# Editing a minibinder against a zinc-binding protein

The target is a zinc-binding protein. Its binding site combines helical segments, which carry several hydrophobic side chains, with loops containing glycines, cysteines and charged residues.

Target sequence: MDIQVAKVGVVSCSGEEIPEGTLCRLACRRVLDERPGETVTICLPLFIAGGEEERTFASNYPTITVDGCDKLCAAKATEMLSGKPSKSLSIPEILQKHGLTPPVKLRHFGPEEEAAVKAVAAEIARAVDEVLEEE

The starting binder has 78 residues: GYYYYGYYYYLYGSSIEERAQNLIDFAKEMGFPYEVEKYYDENGEAKRIELYIDFSHSHILIVFDREKREMKVYFRDQ

The two are predicted to dock like this:
């Protein structure tokens, strides 16, 4: 066993003004809560405003990014500021893969949105497993 | 629009001016509009920085406070 237990970084977008941003945060939170020994995160504004210690995040942890829109802020920030993401996930692509439509509610998700949250959380969890297997 | 309180972070290491500049540099690279106001102490050092950034799908206000060593993030309700 290595000296340090391996962890996977999860960095999500912070889009507050589209439902895909809420979906991203809820799904990432679910994975982090279910896998506290295997995952670690940093919020995107702090990461971008980070000093040396925050900017080493993707060097310290193989990192998965999750973006709610086509600007790919989490992926671009990670690559520009720290290191290349091990995997970059897109909420619209995940929804299309699973035959799901984007939620219409902006923030207060309920039972109607659970299938989408589950699908995205499952894809993030699969990405975590794949990254851990490659280490 | 109205900004509401989202998150705060306690800061270690890098100065609030360096951290604000890093955000400004990112906004410039991505083409995101931003506005900055700095407030200075008697020695000419920034003690508070207010930074508004219009991300693609969020409008945020970031407030840095040197003495409290805090970064607060506020979101605009649309």
């Amino acid at each position: 066993m290595d000296i340090q237990v391996a962890k996977v970084g999860v960095v999500s977008c912070s889009g507050e003004e589209i439902p895909e941003g809420t979906l991203c945060r809820l799904a990432c939170r679910r994975v982090l809560d279910e896998r506290p020994g295997e995952t670690v995160t940093i919020c995107l504004p702090l990461f971008i405003a980070g000093g040396e210690e925050e900017r080493t995040f993707a060097s310290n942890y193989p990192t998965i990014t999750v973006d709610g829109c086509d600007k790919l802020c989490a992926a671009k920030a990670t690559e520009m500021l720290s290191g290349k993401p091990s995997k970059s996930l897109s909420i619209p692509e995940i929804l299309q893969k699973h035959g799901l439509t984007p939620p219409v509610k902006l923030r207060h998700f309920g039972p109607e949105e659970e299938a989408a949250v589950k699908a995205v959380a499952a894809e993030i969890a699969r990405a975590v497993d794949e990254v851990l297997e490659e280490e | 629009g109205y900004y509401y309180y989202g998150y705060y972070y306690y800061l270690y290491g890098s100065s609030i001016e360096e951290r604000a500049q890093n955000l400004i540099d990112f906004a410039k690279e991505m083409g995101f509009p931003y506005e900055v106001e700095k407030y200075y102490d008697e020695n000419g050092e920034a003690k508070r920085i207010e930074l508004y950034i219009d991300f693609s799908h969020s409008h945020i206000l970031i407030v840095f406070d040197r003495e409290k060593r805090e970064m607060k993030v506020y979101f605009r309700d649309q």

Every structure here, and every gain, loss or lack of change, is a computational estimate rather than a measurement. Each mutant is made from the best binder so far, called the template, and compared with it.

## 1. What happens with serine in place of Arg19 and tyrosine in place of both Phe26 and Phe64?

The mutant is expected to be a much weaker binder, and it has no reliable pose. In the template, Arg19 forms salt bridges with the target's Glu53 and Glu54 and hydrogen-bonds to the backbone of its Ala49. Phe26 rests on target Ile48, Ala77 and Met80, and Phe64 on Ala49. Removing the charge or bringing hydroxyls to nonpolar surfaces could each be costly, but the effects cannot be separated.

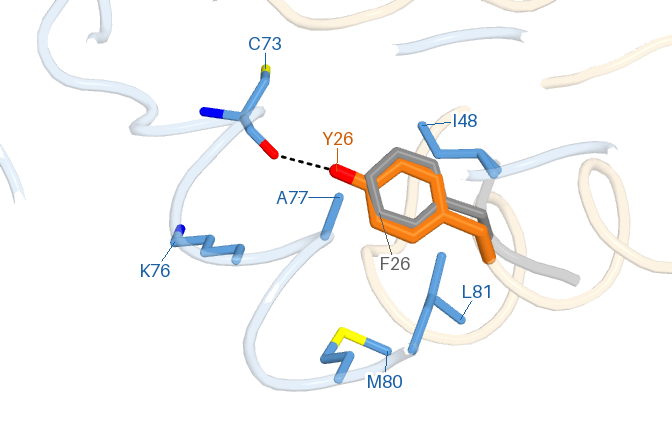
Tyrosine in place of Phe26 near target Ile48, Ala77 and Met80, with the old side chain gray, the new one orange and target residues blue. In every panel, a dashed line is a polar contact in that particular model; some don't hold up in repeat predictions, and the text doesn't count them.

## 2. What does arginine in place of Glu29 do?

It is predicted to be harmless, with no real gain, so the template stays. Both side chains, on the binder's helix, lie against target Met80. That contact probably uses their carbon stems, leaving the charge unimportant.

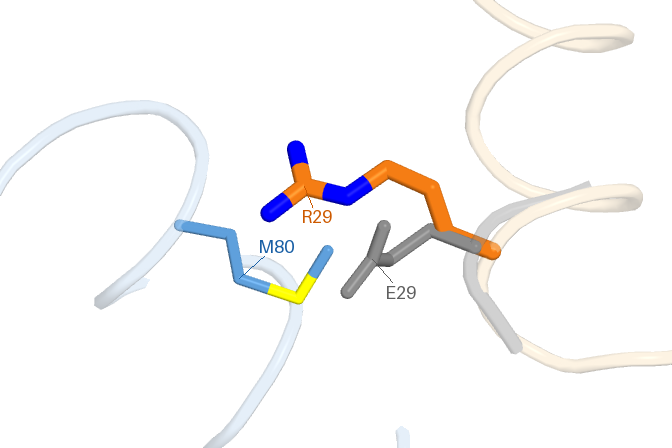
Arginine in place of Glu29, beside target Met80.

## 3. What about valine in place of Phe32, methionine in place of Phe75 and tyrosine in place of Asp77?

This mutant comes out behind in the prediction, and its placement is uncertain. The template's Phe32 touches target Cys73, Phe75 touches target Glu16, and Asp77 pairs with target Arg107. Valine has less reach and tyrosine cannot form that salt bridge, though no single edit can be blamed.

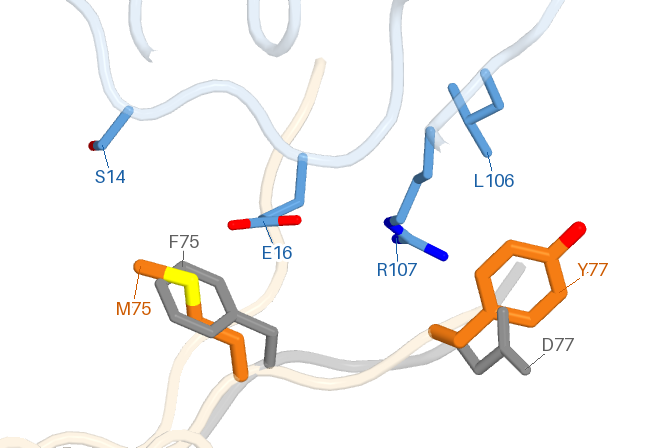
Methionine in place of Phe75 and tyrosine in place of Asp77, with target Glu16 and Arg107.

## 4. How does alanine in place of Phe75 fare?

Predicted binding is about the same, and the template is unchanged. The contact with target Glu16 disappears, while binder Asn22 gains a hydrogen bond to target Arg55. The ring on this strand seems dispensable.

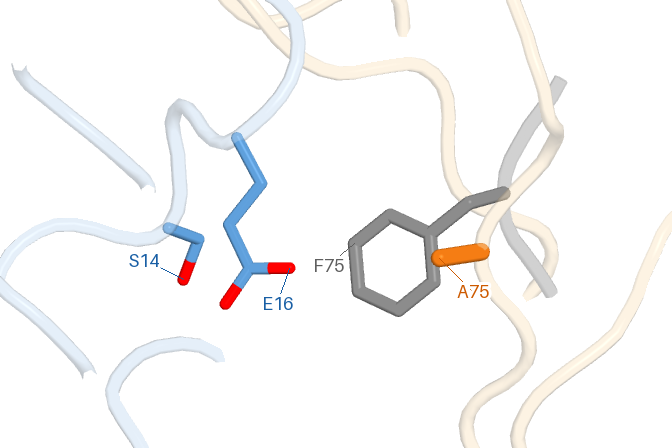
Alanine in place of Phe75, near target Ser14 and Glu16.

## 5. What follows from histidine in place of Phe26?

The edit is predicted to impair binding severely, leaving no dependable pose. Phenylalanine reaches from the binder's helix onto target Ile48, Ala77 and Met80. Histidine's smaller, polar ring probably suits this greasy patch poorly. Tyrosine here also belongs to a much weaker prediction, although alongside other edits.

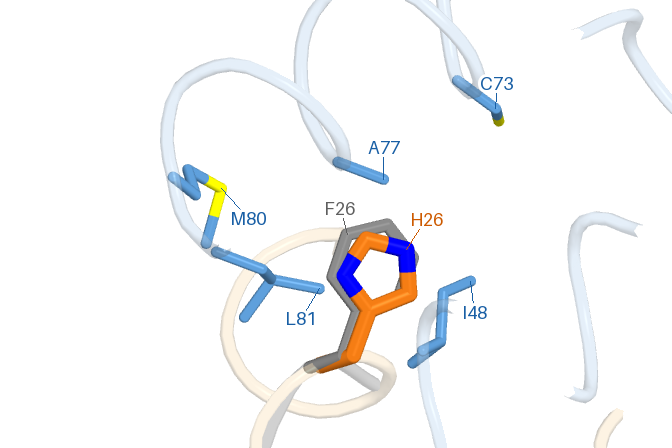
Histidine in place of Phe26, laid onto the template's pose, with target Ile48, Ala77 and Met80.

## 6. What does isoleucine in place of Ser14 do?

It is predicted to be helpful, and this mutant becomes the template. The loop serine only grazes target Gly51 and Glu52, whereas isoleucine settles against Gly51. Glycine leaves its backbone exposed, and a larger nonpolar side chain plausibly covers it better. The target's Ala49 also gains contact with binder Asn22 and loses it with Phe64.

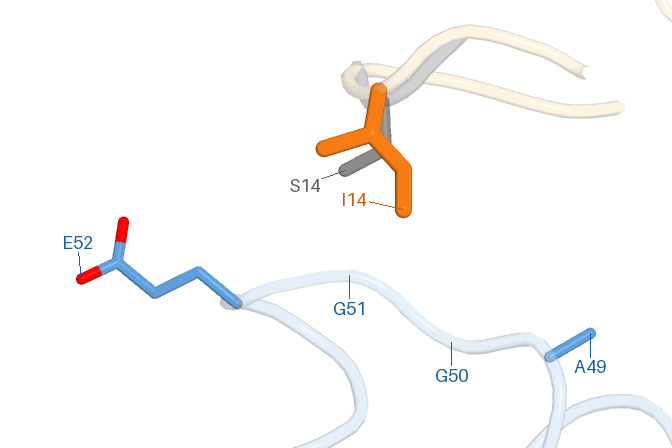
Isoleucine in place of Ser14, beside target Gly51 and Glu52.

## 7. What about arginine in place of Glu29, leucine in place of Phe55 and glutamine in place of Ile60?

The mutant is expected to be a stronger binder, and all three edits are carried forward. Leucine sits against target Pro45 and Ile48, where phenylalanine merely brushes Ile48 and Cys73. Glutamine hydrogen-bonds to the target's Ser14, which isoleucine's hydrocarbon side chain cannot do. Arg29 keeps the contact with target Met80 and is neutral alone, so the two strand edits are the likelier contributors.

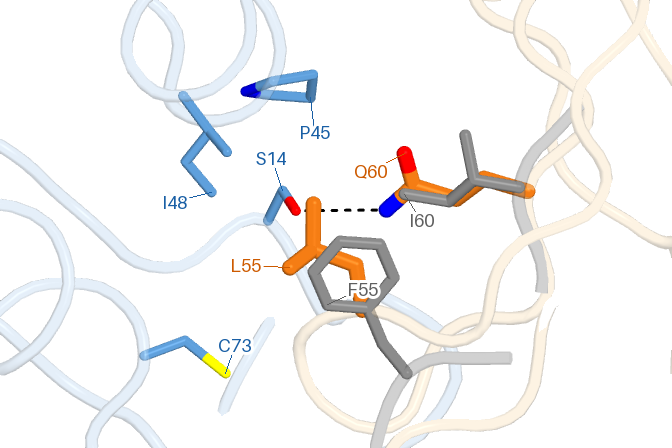
Leucine in place of Phe55 and glutamine in place of Ile60, with target Ser14, Pro45 and Ile48.

## 8. How does glutamate in place of Tyr4 fare?

It makes little difference to the prediction and is not kept. Tyrosine, on the first strand, leans on target Arg107 and hydrogen-bonds to it, while glutamate forms a salt bridge instead. Either seems an acceptable partner for the arginine.

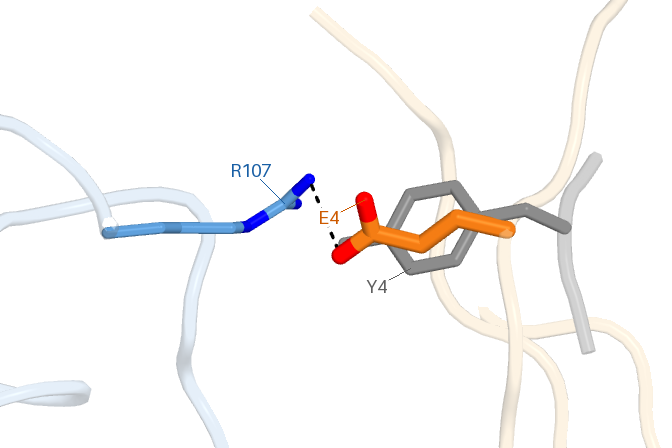
Glutamate in place of Tyr4, beside target Arg107.

## 9. What happens with arginine in place of Tyr7, isoleucine in place of Tyr9 and valine in place of Gln60?

The mutant comes out far behind in the prediction. Arg7 reaches target Cys43, improving on the tyrosine's faint contacts, but Ile9 keeps only Leu46 of the Cys43 and Leu46 surface that Tyr9 covers. Valine cannot make glutamine's hydrogen bond to target Ser14, and binder Leu55 leaves target Pro45 and Ile48. These losses may add up, but their shares are unknown.

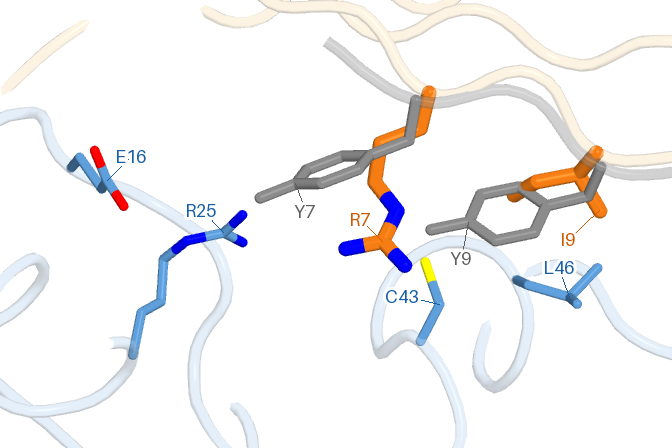
Arginine in place of Tyr7 and isoleucine in place of Tyr9, with target Cys43 and Leu46.

## 10. What about asparagine in place of Leu55, glutamine in place of Ser56 and lysine in place of His59?

Together they are predicted to be very harmful. Polar Asn55 gives up the packing on target Pro45 and Ile48. Gln56 hydrogen-bonds to target Lys71, abandoning serine's contacts with target Cys13 and Ser14. Lys59 loses histidine's hold on target Glu17, despite having the complementary charge. The combination appears to loosen both the hydrophobic contact and the grip on the target's loop.

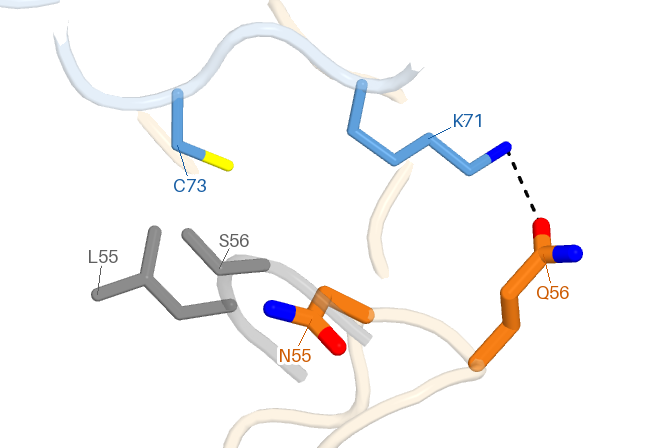
Glutamine in place of Ser56 and asparagine in place of Leu55, with the old binder laid onto the new pose near target Lys71 and Cys73.

## 11. What follows from tryptophan in place of Tyr9 and asparagine in place of both Ser58 and Gln78?

The set is predicted to be harmless but no better, so the template stands. Tryptophan covers target Cys43 and Leu46 as tyrosine does, suggesting that either large ring serves. Position 58 shifts from target Gly15 and Glu17 to Gly15 and Ser14, hydrogen-bonding to the latter's backbone. Position 78 trades target Glu17 for Leu106.

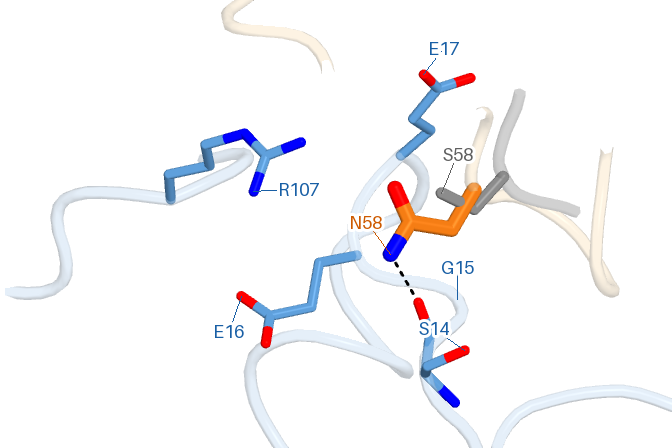
Asparagine in place of Ser58, with target Ser14, Gly15 and Glu17.

## 12. What does aspartate in place of Arg29 do?

Expected binding hardly moves, and arginine stays. Aspartate still touches target Met80. Even a shorter side chain of opposite charge is tolerated, which again suggests that charge matters little here.

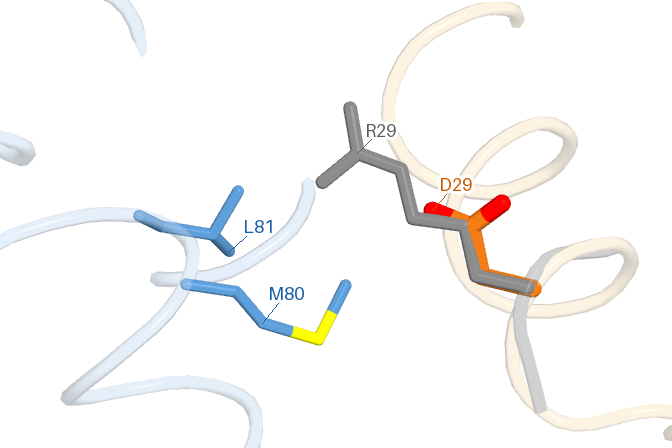
Aspartate in place of Arg29, near target Met80 and Leu81.

## 13. How do lysine in place of Arg29, glycine in place of Ser58 and arginine in place of His59 fare?

The mutant comes out level in the prediction and is set aside. Lysine keeps the contact with target Met80. Gly58 and Arg59 only skim target Glu17, losing the closer contacts of serine and histidine. Binder Ser56 and His57 gain hydrogen bonds to target Lys71 and Ser14, respectively, which may compensate.

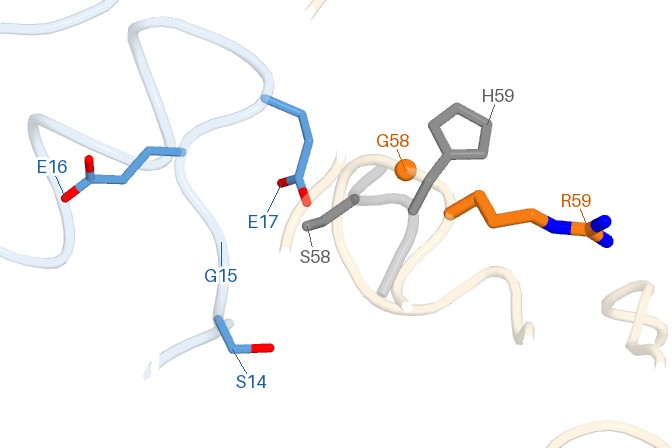
Glycine in place of Ser58 and arginine in place of His59, along target Ser14 to Glu17.

## 14. What about glycine in place of Ser58 alone?

This edit is predicted to be neutral, and the template is retained. Serine's packing on target Gly15 and Glu17 fades to a light touch, so its side chain apparently contributes little.

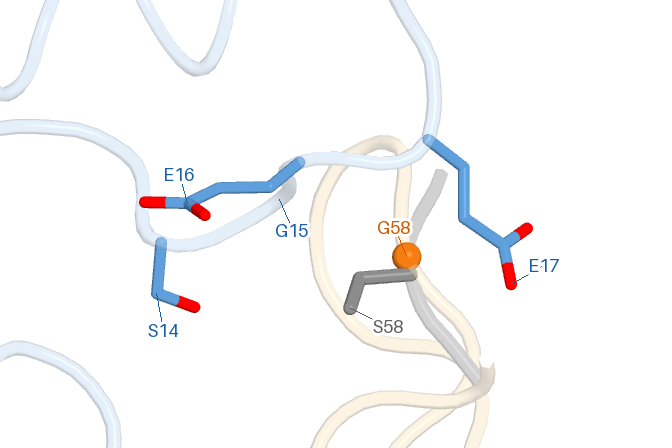
Glycine in place of Ser58, facing target Gly15, Glu16 and Glu17.

## 15. What does tyrosine in place of Ser58 do?

It is predicted to impair binding. Tyrosine adds target Cys13 and Ser14 to serine's contacts, and its backbone hydrogen-bonds to target Glu17. However, binder Ser56 loses target Ser14, and His57 loses target Lys71. Since glycine, serine and asparagine are all tolerated, the bulky ring may crowd its neighbours.

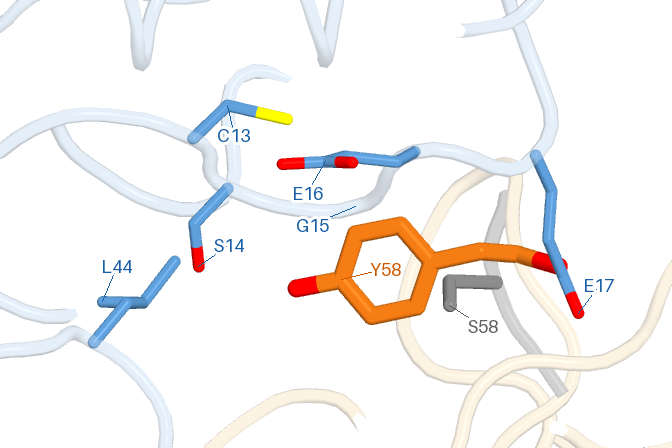
Tyrosine in place of Ser58, against target Cys13, Ser14, Gly15 and Glu17.

## 16. What happens with asparagine in place of His57?

The mutant comes out ahead in the prediction and becomes the template. Both loop residues touch target Ile18, Cys69 and Lys71, so direct contacts do not explain the gain. The smaller amide may let the binder seat better: Gln60 gains a hydrogen bond to the backbone of target Ser14, Arg76's backbone bonds to target Glu17, and Tyr7 reaches target Cys43.

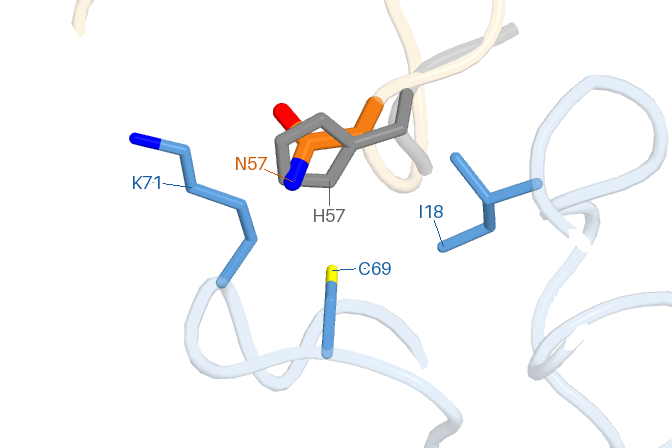
Asparagine in place of His57, among target Ile18, Cys69 and Lys71.

## 17. How does phenylalanine in place of Leu55 fare?

Restoring the original residue is expected to give a weaker binder. Leucine fits against target Ile48, while the ring scarcely meets it, and neighbouring Ser56 loses its backbone partner at target Ser14. This single edit supports a role for leucine in mutant 7, probably through shape, since both residues are hydrophobic.

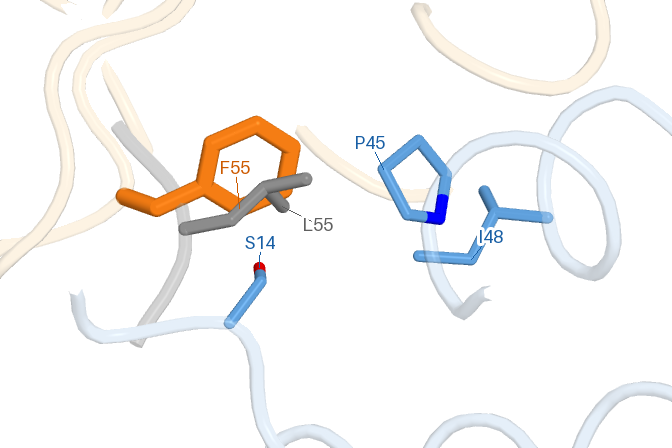
Phenylalanine in place of Leu55, near target Ser14, Pro45 and Ile48.

## 18. What about proline in place of Tyr12, isoleucine in place of Asn22 and tyrosine in place of Arg76?

The combination is predicted to be strongly harmful. Isoleucine loses asparagine's packing on target Ala49 and its hydrogen bond to the Gly50 backbone. Tyr76 loses arginine's salt bridge and other contacts with target Glu17. Position 12 has no lasting target contact either way, but proline could distort its loop, and nearby Tyr9 leaves target Cys43 and Leu46. Any of the edits could be responsible.

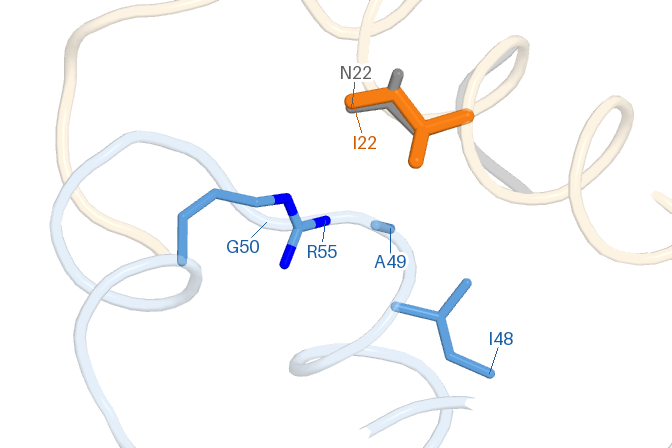
Isoleucine in place of Asn22, near target Ile48, Ala49, Gly50 and Arg55.

## 19. What does leucine in place of Tyr12 do?

It is predicted to be harmless, without enough benefit to be kept. Neither residue engages the target consistently, so this loop position seems not to need an aromatic ring.

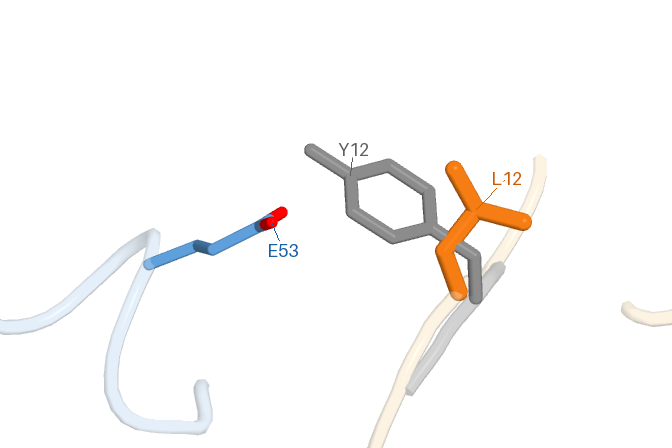
Leucine in place of Tyr12, with target Glu53.

## What this target wants from a binder

The best design overall is mutant 16, which has a confidently modelled interface and is expected to be a much stronger binder than the start. It carries Ile14, Arg29, Leu55, Asn57 and Gln60.

Its sequence: GYYYYGYYYYLYGISIEERAQNLIDFAKRMGFPYEVEKYYDENGEAKRIELYIDLSNSHQLIVFDREKREMKVYFRDQ

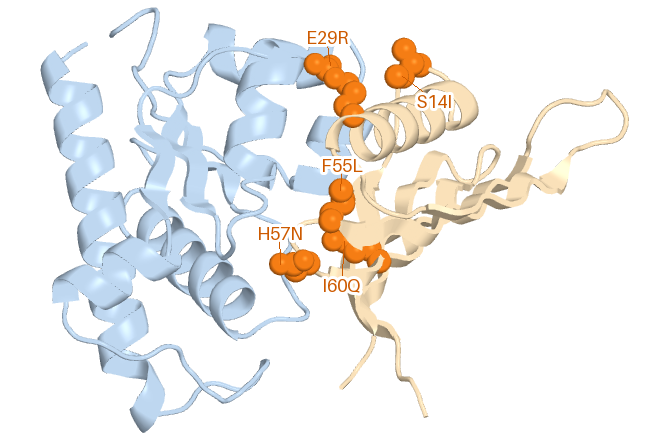
The final complex, with the target pale blue, the binder pale orange and side chains that differ from the start as orange spheres.

The predictions favor hydrophobic side chains shaped to the target's helical surface: Phe26 over Ile48, Ala77 and Met80, and Leu55 against Ile48. They also favor binder Ile14 over target Gly51. An aromatic residue at binder position 9 covers target Cys43 and Leu46, though it is never edited alone.

Along the target's Cys13 to Ile18 loop, the predictions favor compact, mostly polar residues: asparagine at binder position 57 and a small residue at 58. Ser56 and Gln60 supply hydrogen bonds to target Ser14. Elsewhere, binder Asn22 bonds to the target's Gly50 backbone, and Arg19, Arg76 and Asp77 pair with target Glu54, Glu17 and Arg107, respectively. These polar contacts look worth preserving, but the evidence comes only from combined edits.

Binder positions 4, 12, 29 and 75 tolerate the single edits tried. The clearest things to avoid, on these predictions, are histidine at 26, phenylalanine at 55 and a bulky ring at 58, where extra contact comes with weaker predicted binding.